# Nanobody mutations against a Pseudomonas DUF3010 protein

A phenylalanine in a loop marks this binding site on the DUF3010 domain-containing protein from Pseudomonas. Around it lie basic residues, a short strand and a helix with acidic and nonpolar side chains. All structures and outcomes here are computed; no binder was made or assayed.

Target sequence: MVVTGIYLKANEARIVTLTGTKDSHSPVAIKFHKLGLSKNPTQDDVEVFTQTLKAYCADNRVDKIVINRRATTGHGAGGAGTFILEGIILAISPAPIDFVHSLTINATNRREQKRKSNRPATADLAMAYDIAYEGLE

Starting nanobody: EVQLVESGGGVVQPGGSLRLSCVASRITSSLELMAWYRQTPGNQRDWLATIPDDSPPIYADSVKGRFTVSRDNAKNTVYLQMNSLRPEDTALYYCRDIGDRYWGQGTLVTVSS

The predicted pose of the binder on its target:
């Protein structure tokens, strides 16, 4: 099973793709890790984002996308750019989308950190990895 | 704000090769997320490839394996190497950076037998 985790932050999607299961998985396409928009994106900017993400998913035979859930209001709410990206991804994704909340990720990490030997050292990529891991069987 | 200038177009035989250049008008431009497009008369611009500043390029199926994008950050330049050209590749070719408001003039590629 091939799962892409997308960590939405600011105006960017951080991307990690894992193949396998929670027990036995490895990263693929490890050099491609980020795709974004400008702060005030044009129709052409959105076209580049959508075409690139679709082609990425086709190239890697992605079966599922998992995205971090963010609050829409209040302390800790996601930035406007993350909701623009979420809406675009929901509209154009070639694969089914699941969402995961940080509370779920934190609970998983307390139980299953030993399975995460391939977790990136960079914080943003580590978040995208944790999101992808939640979509593995 | 940043104007990109396409160059390197010309006339080539089928099966031939051409290398296009996309140069930022200012040396301080970062070229964060570049894309190549092409346009035939009467049609919308078609996306061909994306090259992020810190990730490998991604290609449209129509050009995958034939076209290669590369960058030279010291020269603020992105290249499109086009191999195994076909008559249907005849088009006006454009490059674009993220956030650009305007299209450049493009560079014409003609593939004729």
């Amino acid at each position: 099973m091939v799962v892409t985790g997308i960590y939405l932050k600011a105006n960017e999607a951080r991307i990690v793709t894992l193949t396998g299961t929670k027990d036995s998985h490895s990263p693929v396409a490890i050099k491609f890790h980020k795709l974004g928009l400008s702060k005030n994106p044009t129709q052409d900017d959105v076209e580049v984002f959508t075409q690139t993400l679709k082609a990425y998913c086709a190239d890697n035979r992605v079966d599922k996308i998992v995205i971090n859930r963010r609050a829409t209001t209040g302390h800790g709410a996601g930035g406007a750019g993350t909701f623009i990206l979420e809406g675009i991804i929901l509209a154009i994704s070639p694969a089914p989308i699941d969402f995961v909340h940080s509370l779920t990720i934190n609970a998983t990490n307390r139980r299953e950190q030993k399975r995460k030997s391939n977790r990136p050292a960079t914080a943003d990529l580590a978040m995208a990895y944790d999101i992808a891991y939640e979509g593995l069987e | 704000e940043v104007q990109l200038v396409e160059s390197g177009g010309g006339v080539v035989q089928p099966g031939g090769s051409l290398r296009l250049s996309c140069v930022a008008s200012r040396i301080t431009s970062s070229l964060e997320l570049m894309a190549w497009y092409r346009q035939t008369p009467g049609n919308q611009r078609d996306w061909l490839a994306t090259i992020p500043d810190d990730s490998p390029p991604i290609y449209a199926d129509s050009v995958k394996g034939r076209f290669t994008v590369s960058r030279d950050n010291a020269k603020n330049t992105v290249y499109l190497q086009m191999n195994s050209l076909r008559p249907e590749d005849t088009a006006l070719y454009y490059c674009r950076d993220i956030g650009d408001r305007y299209w450049g003039q493009g560079t014409l590629v003609t593939v004729s037998s």

Numbering is sequential along each chain and follows no antibody scheme. Initially, the binder's CDR2 gathers around target Phe32, its framework covers the target helix at Val48, Thr52 and Ala55, and its CDR3 meets target Asp44 and Asp45. Each step mutates the best design so far and is compared with it.

## Step 1: G99K

Lysine replaces CDR3 Gly99, whose backbone hydrogen-bonds to target Asp45. The variant is predicted to bind far worse. Lys99 finds no steady partner and several contacts elsewhere vanish, although binder Arg101 pairs with Asp45. This loop may need glycine's small size or backbone freedom.

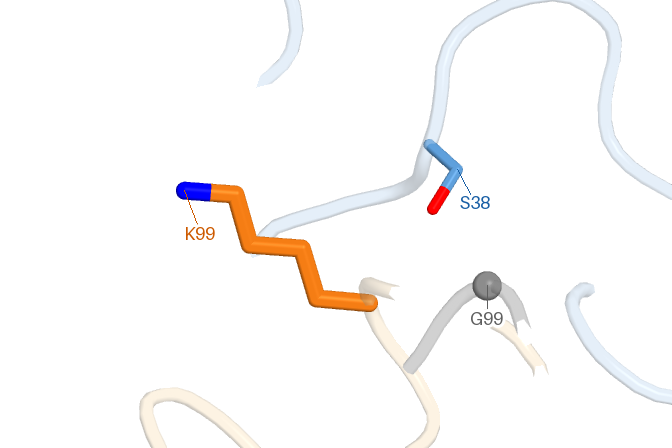
G99K near target Ser38, with the old binder laid onto the new pose (old side chain gray, new orange, target residues blue). Throughout, dashed lines are the polar contacts of just the one model drawn; the text counts only contacts that most of the models share.

## Step 2: P52S

CDR2 Pro52, which rests against target Phe32, becomes serine. Predicted binding is reduced. Ser52 makes no lasting contact, and binder Asp54 loses its hydrogen bond to target His33. A small polar group probably cannot replace proline's nonpolar surface.

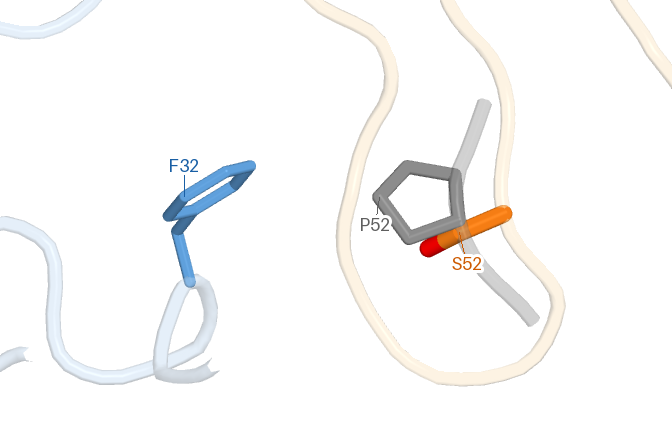
P52S beside target Phe32.

## Step 3: P52V

The same proline against target Phe32 now becomes valine. The modelled interface improves, and the mutation is kept. Val52 lies against target Lys34, whose salt bridge passes from binder Asp54 to Asp53, while binder Ser55 gains a hydrogen bond to the target Lys31 backbone. Unlike serine, valine retains nonpolar bulk, and it may let the loop settle differently than proline does.

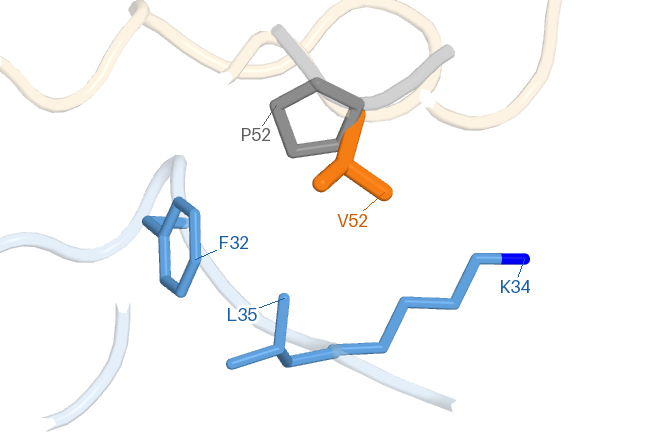
P52V with target Phe32, Lys34 and Leu35.

## Step 4: I98Q and G99K

In CDR3, glutamine replaces Ile98, which touches target Leu37 and Ser38, and lysine replaces Gly99, the partner of target Asp45. The pair scores below the best design so far. Gln98 keeps the Leu37 contact and hydrogen-bonds to the target Gly36 backbone, but Lys99 loses Asp45. Given step 1, lysine is the likelier liability.

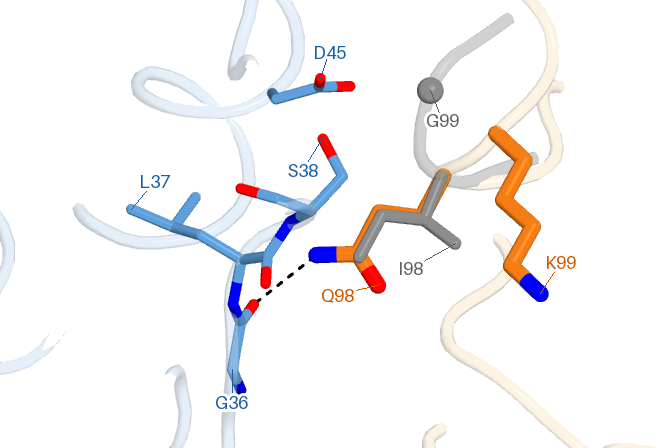
I98Q and G99K with target Gly36, Leu37, Ser38 and Asp45.

## Step 5: S55D and P56K

CDR2 Ser55, which touches target Phe32 and bonds to the Lys31 backbone, becomes aspartate; Pro56, also against Lys31, becomes lysine. This design is predicted to bind better, and both mutations are carried forward. Asp55 contacts target Lys31 and Phe32 and hydrogen-bonds to the His33 backbone. Lys56 touches target Ile30 and pairs backbone to backbone with Lys31. Removing proline frees an amide hydrogen, and aspartate may suit this basic loop, but neither effect is isolated.

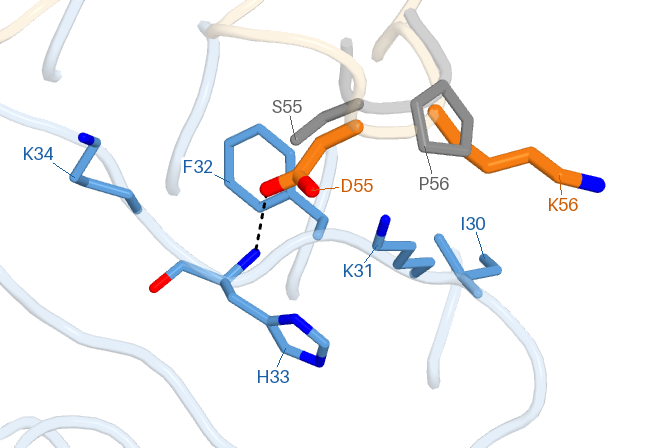
S55D and P56K along target Ile30 through Lys34.

## Step 6: D53E and D55A

Binder Asp53, salt-bridged to target Lys34, lengthens to glutamate, while Asp55, bonded to the target His33 backbone, shrinks to alanine. The modelled interface deteriorates sharply. Glu53 rests on His33 and cedes Lys34 to binder Glu32. Ala55 retains packing without the hydrogen bond, and binder Lys56 loses its backbone pairing. Either mutation could be loosening CDR2.

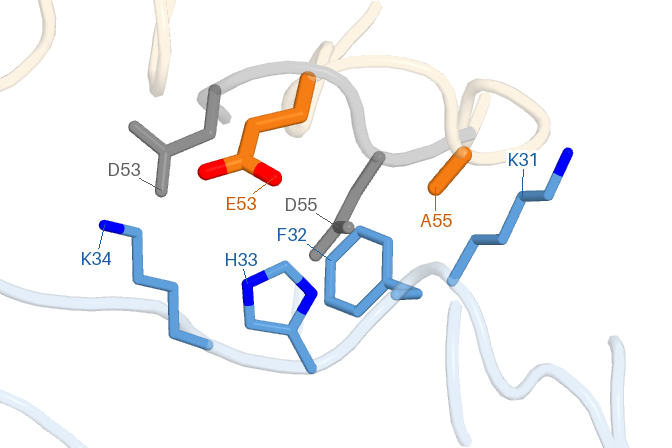
D53E and D55A with target Lys31 through Lys34.

## Step 7: G99K

Binder Gly99, still bonded to target Asp45, again becomes lysine, now alongside the revised CDR2. The calculation strongly disfavors it. Lys99 only grazes target Ser38, and both the Asp45 bond and binder Asp53's salt bridge disappear. The disturbance seems to spread beyond CDR3.

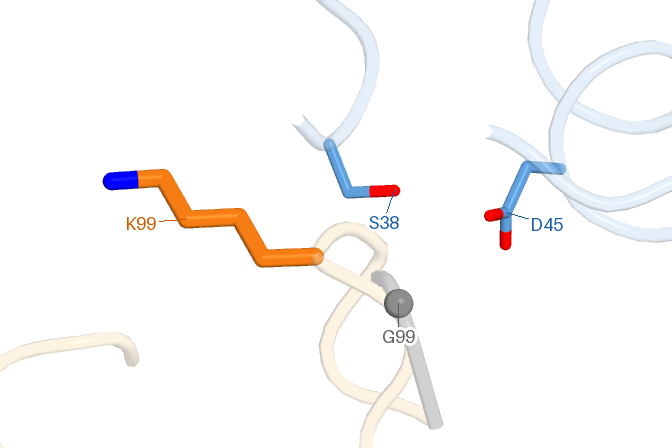
G99K with target Ser38 and Asp45.

## Step 8: R101Q

Glutamine replaces CDR3 Arg101, which hydrogen-bonds to the target Asn40 backbone. Predicted binding is greatly reduced. Gln101 has no steady partner, and binder Arg96 loses its bond to target Thr42. Glutamine can donate hydrogen bonds but may lack the necessary reach or charge.

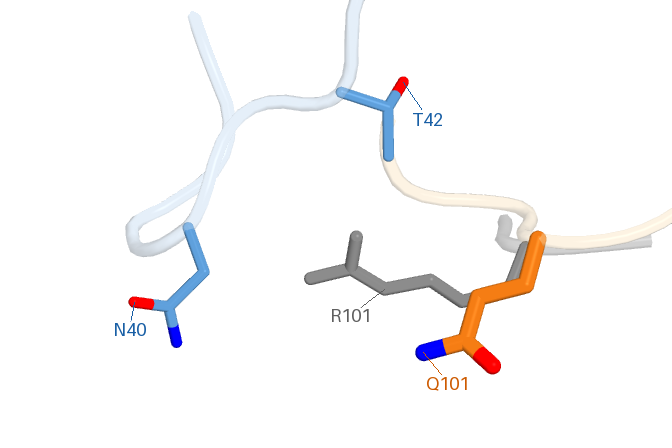
R101Q near target Asn40 and Thr42.

## Step 9: R96E and I98N

Binder Arg96, which engages target Thr42, Asp44 and Asp45, becomes glutamate; Ile98, against target Leu37 and Ser38, becomes asparagine. The variant scores far below the best design so far. Its placement is too uncertain to assign contacts. Repulsion between glutamate and the aspartates is plausible, though losing isoleucine may contribute.

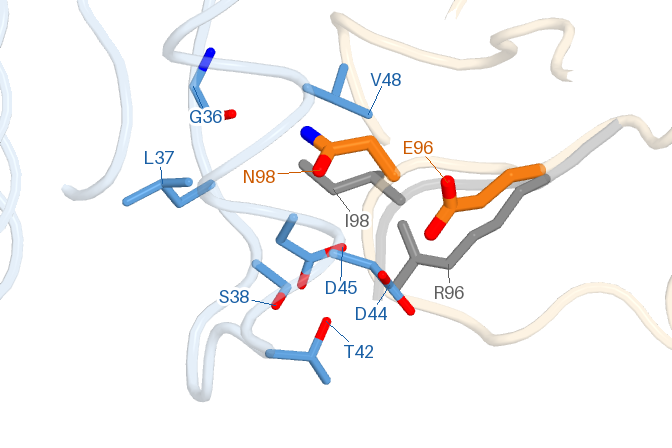
R96E and I98N laid onto the earlier design's pose, near target Leu37, Ser38, Thr42, Asp44 and Asp45.

## Step 10: D55V

Valine replaces binder Asp55, which contacts target Lys31, Phe32 and the His33 backbone. The result is predicted to bind much worse. No reliable binding geometry emerges, so contacts cannot explain it, although valine's side chain is unable to form aspartate's hydrogen bond.

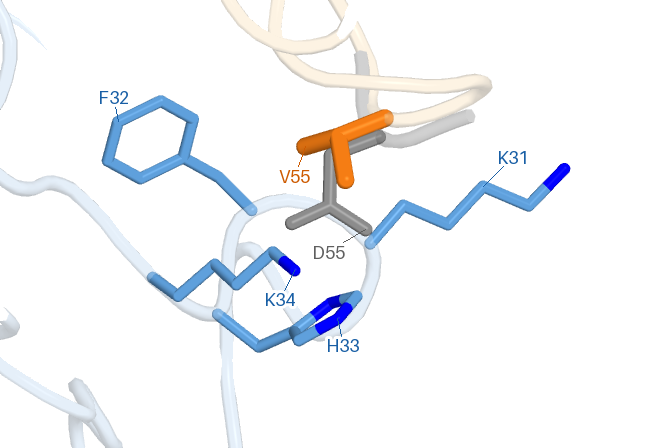
D55V with target Lys31 through Lys34.

## Step 11: D55G

Binder Asp55 next becomes glycine, removing the side chain that meets target Lys31, Phe32 and His33. The modelled interface deteriorates markedly. Gly55 merely brushes Lys31, and CDR3 loses contacts with target Ser38 and Thr42. Together with the alanine and valine variants, this suggests a need for a hydrogen-bonding side chain here.

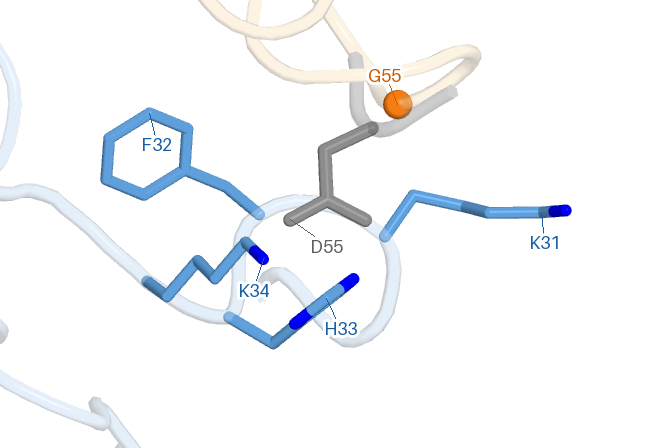
D55G with target Lys31 through Lys34.

## Step 12: D53S and D55G

Serine replaces binder Asp53, the partner of target Lys34, and glycine replaces Asp55, bonded to target His33. The combination is strongly disfavored by the calculation. Ser53 holds no contact and Gly55 scarcely reaches target Lys31. Removing acids beside a basic loop is probably costly, but D55G alone already carries a large penalty.

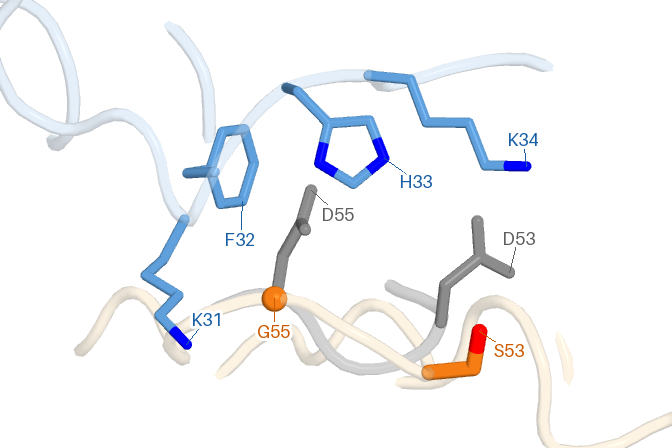
D53S and D55G with target Lys31 through Lys34.

## Step 13: R101Y

Binder Arg101, bonded to the target Asn40 backbone, becomes tyrosine. Predicted binding is much reduced. Tyr101 leans on target Thr42 instead, and this packing apparently cannot make up for arginine's hydrogen bond or charge.

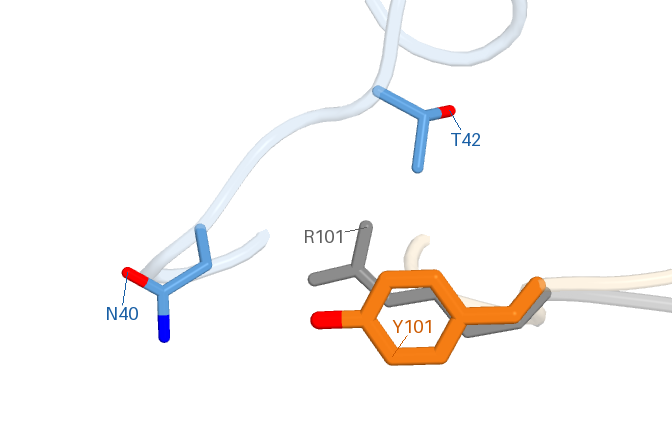
R101Y near target Asn40 and Thr42.

## Step 14: R101W

Tryptophan replaces the same arginine that reaches target Asn40. This design scores far below the best design so far. Its position on the target is uncertain, leaving no contacts to interpret. Like glutamine and tyrosine, tryptophan removes a positive charge near the acidic helix, a possible common cause.

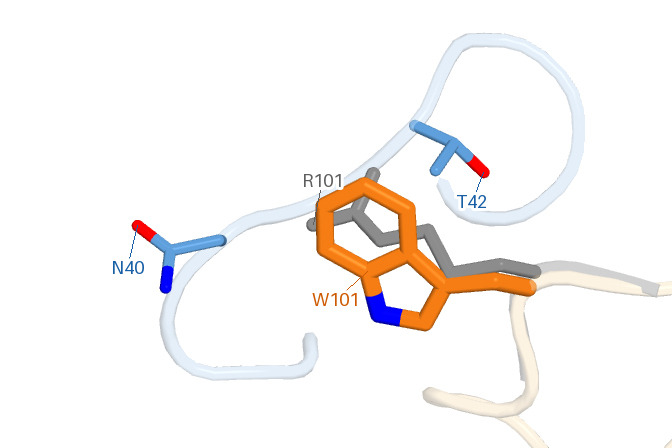
R101W near target Asn40 and Thr42.

## Step 15: L33Q

CDR1 Leu33, only lightly touching target Leu35, Gly36 and Val48, becomes glutamine. Predicted binding is improved, and the mutation is kept. Gln33 sits against Gly36 and hydrogen-bonds to its backbone. An amide probably suits this accessible stretch of strand better than a loosely fitted hydrocarbon.

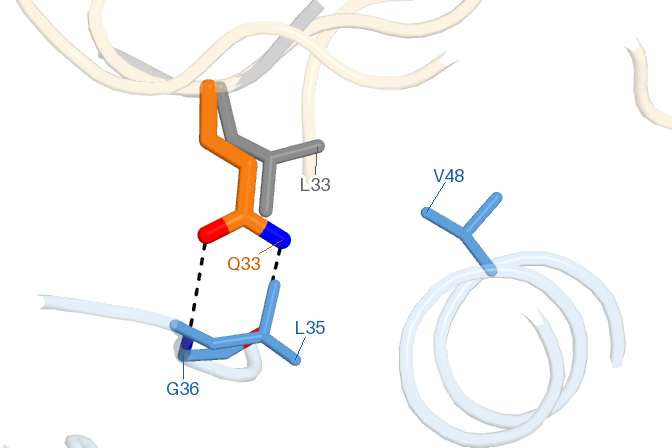
L33Q with target Leu35, Gly36 and Val48.

## Step 16: I98V

Binder Ile98, against target Leu37 and Ser38, shortens to valine. Predicted binding is essentially unchanged, and isoleucine stays. Val98 retains only the Leu37 contact, suggesting that touching Ser38 adds little.

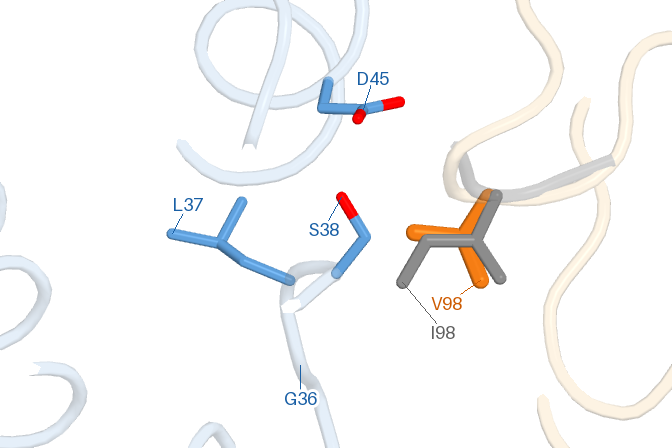
I98V with target Gly36, Leu37, Ser38 and Asp45.

## Step 17: K56W

Tryptophan replaces binder Lys56, which pairs through its backbone with target Lys31. The variant scores about level with the best design so far, and lysine stays. Trp56 preserves the pairing and adds packing against target Ala29, Ile30 and Lys31. The backbone therefore seems to matter more here than the side chain.

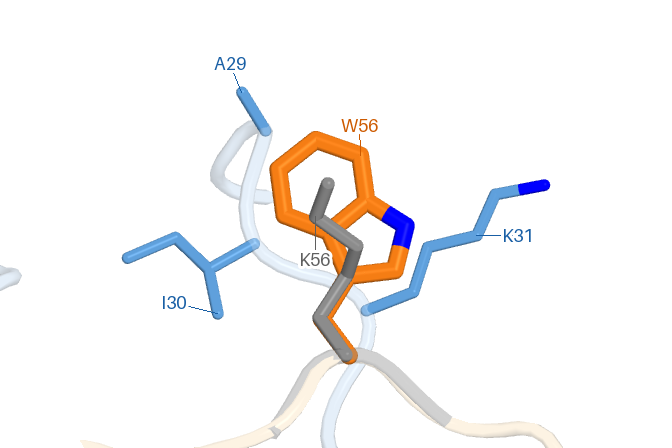
K56W with target Ala29, Ile30 and Lys31.

## The design with L33Q, P52V, S55D and P56K

The overall best design comes from step 15. It is predicted to bind far better than the starting nanobody, and its interface is modelled with confidence.

Final sequence: EVQLVESGGGVVQPGGSLRLSCVASRITSSLEQMAWYRQTPGNQRDWLATIVDDDKPIYADSVKGRFTVSRDNAKNTVYLQMNSLRPEDTALYYCRDIGDRYWGQGTLVTVSS

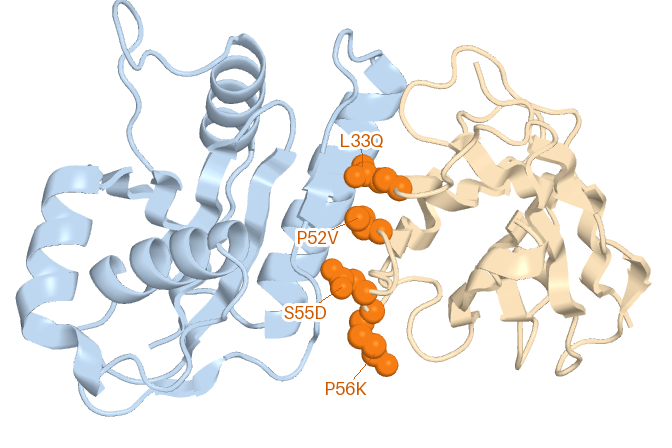
The final complex, with the target pale blue, the binder pale orange and side chains that differ from the start as orange spheres.

Around target Phe32, the predictions favor a CDR2 that combines packing with polar contacts: valine at 52, aspartate at 53 facing target Lys34, aspartate at 55 bonded to the target His33 backbone, and a free backbone amide at 56. In CDR1 they favor glutamine at 33, reaching the target Gly36 backbone.

Near the target's acidic Asp44 and Asp45, they favor keeping binder Arg96, Gly99 and Arg101, with isoleucine or valine at 98. The evidence for positions 53 and 96 comes only from paired mutations. Binder Ala35, Tyr37, Trp47, Thr50, Ile58, Lys64 and Trp103 cover the target helix but are never varied, so their preferences are unknown.

The calculation disfavors serine at binder position 52, glycine or nonpolar residues at 55, lysine at 99 and the neutral replacements tried at 101; an acid at 96 is probably also best avoided.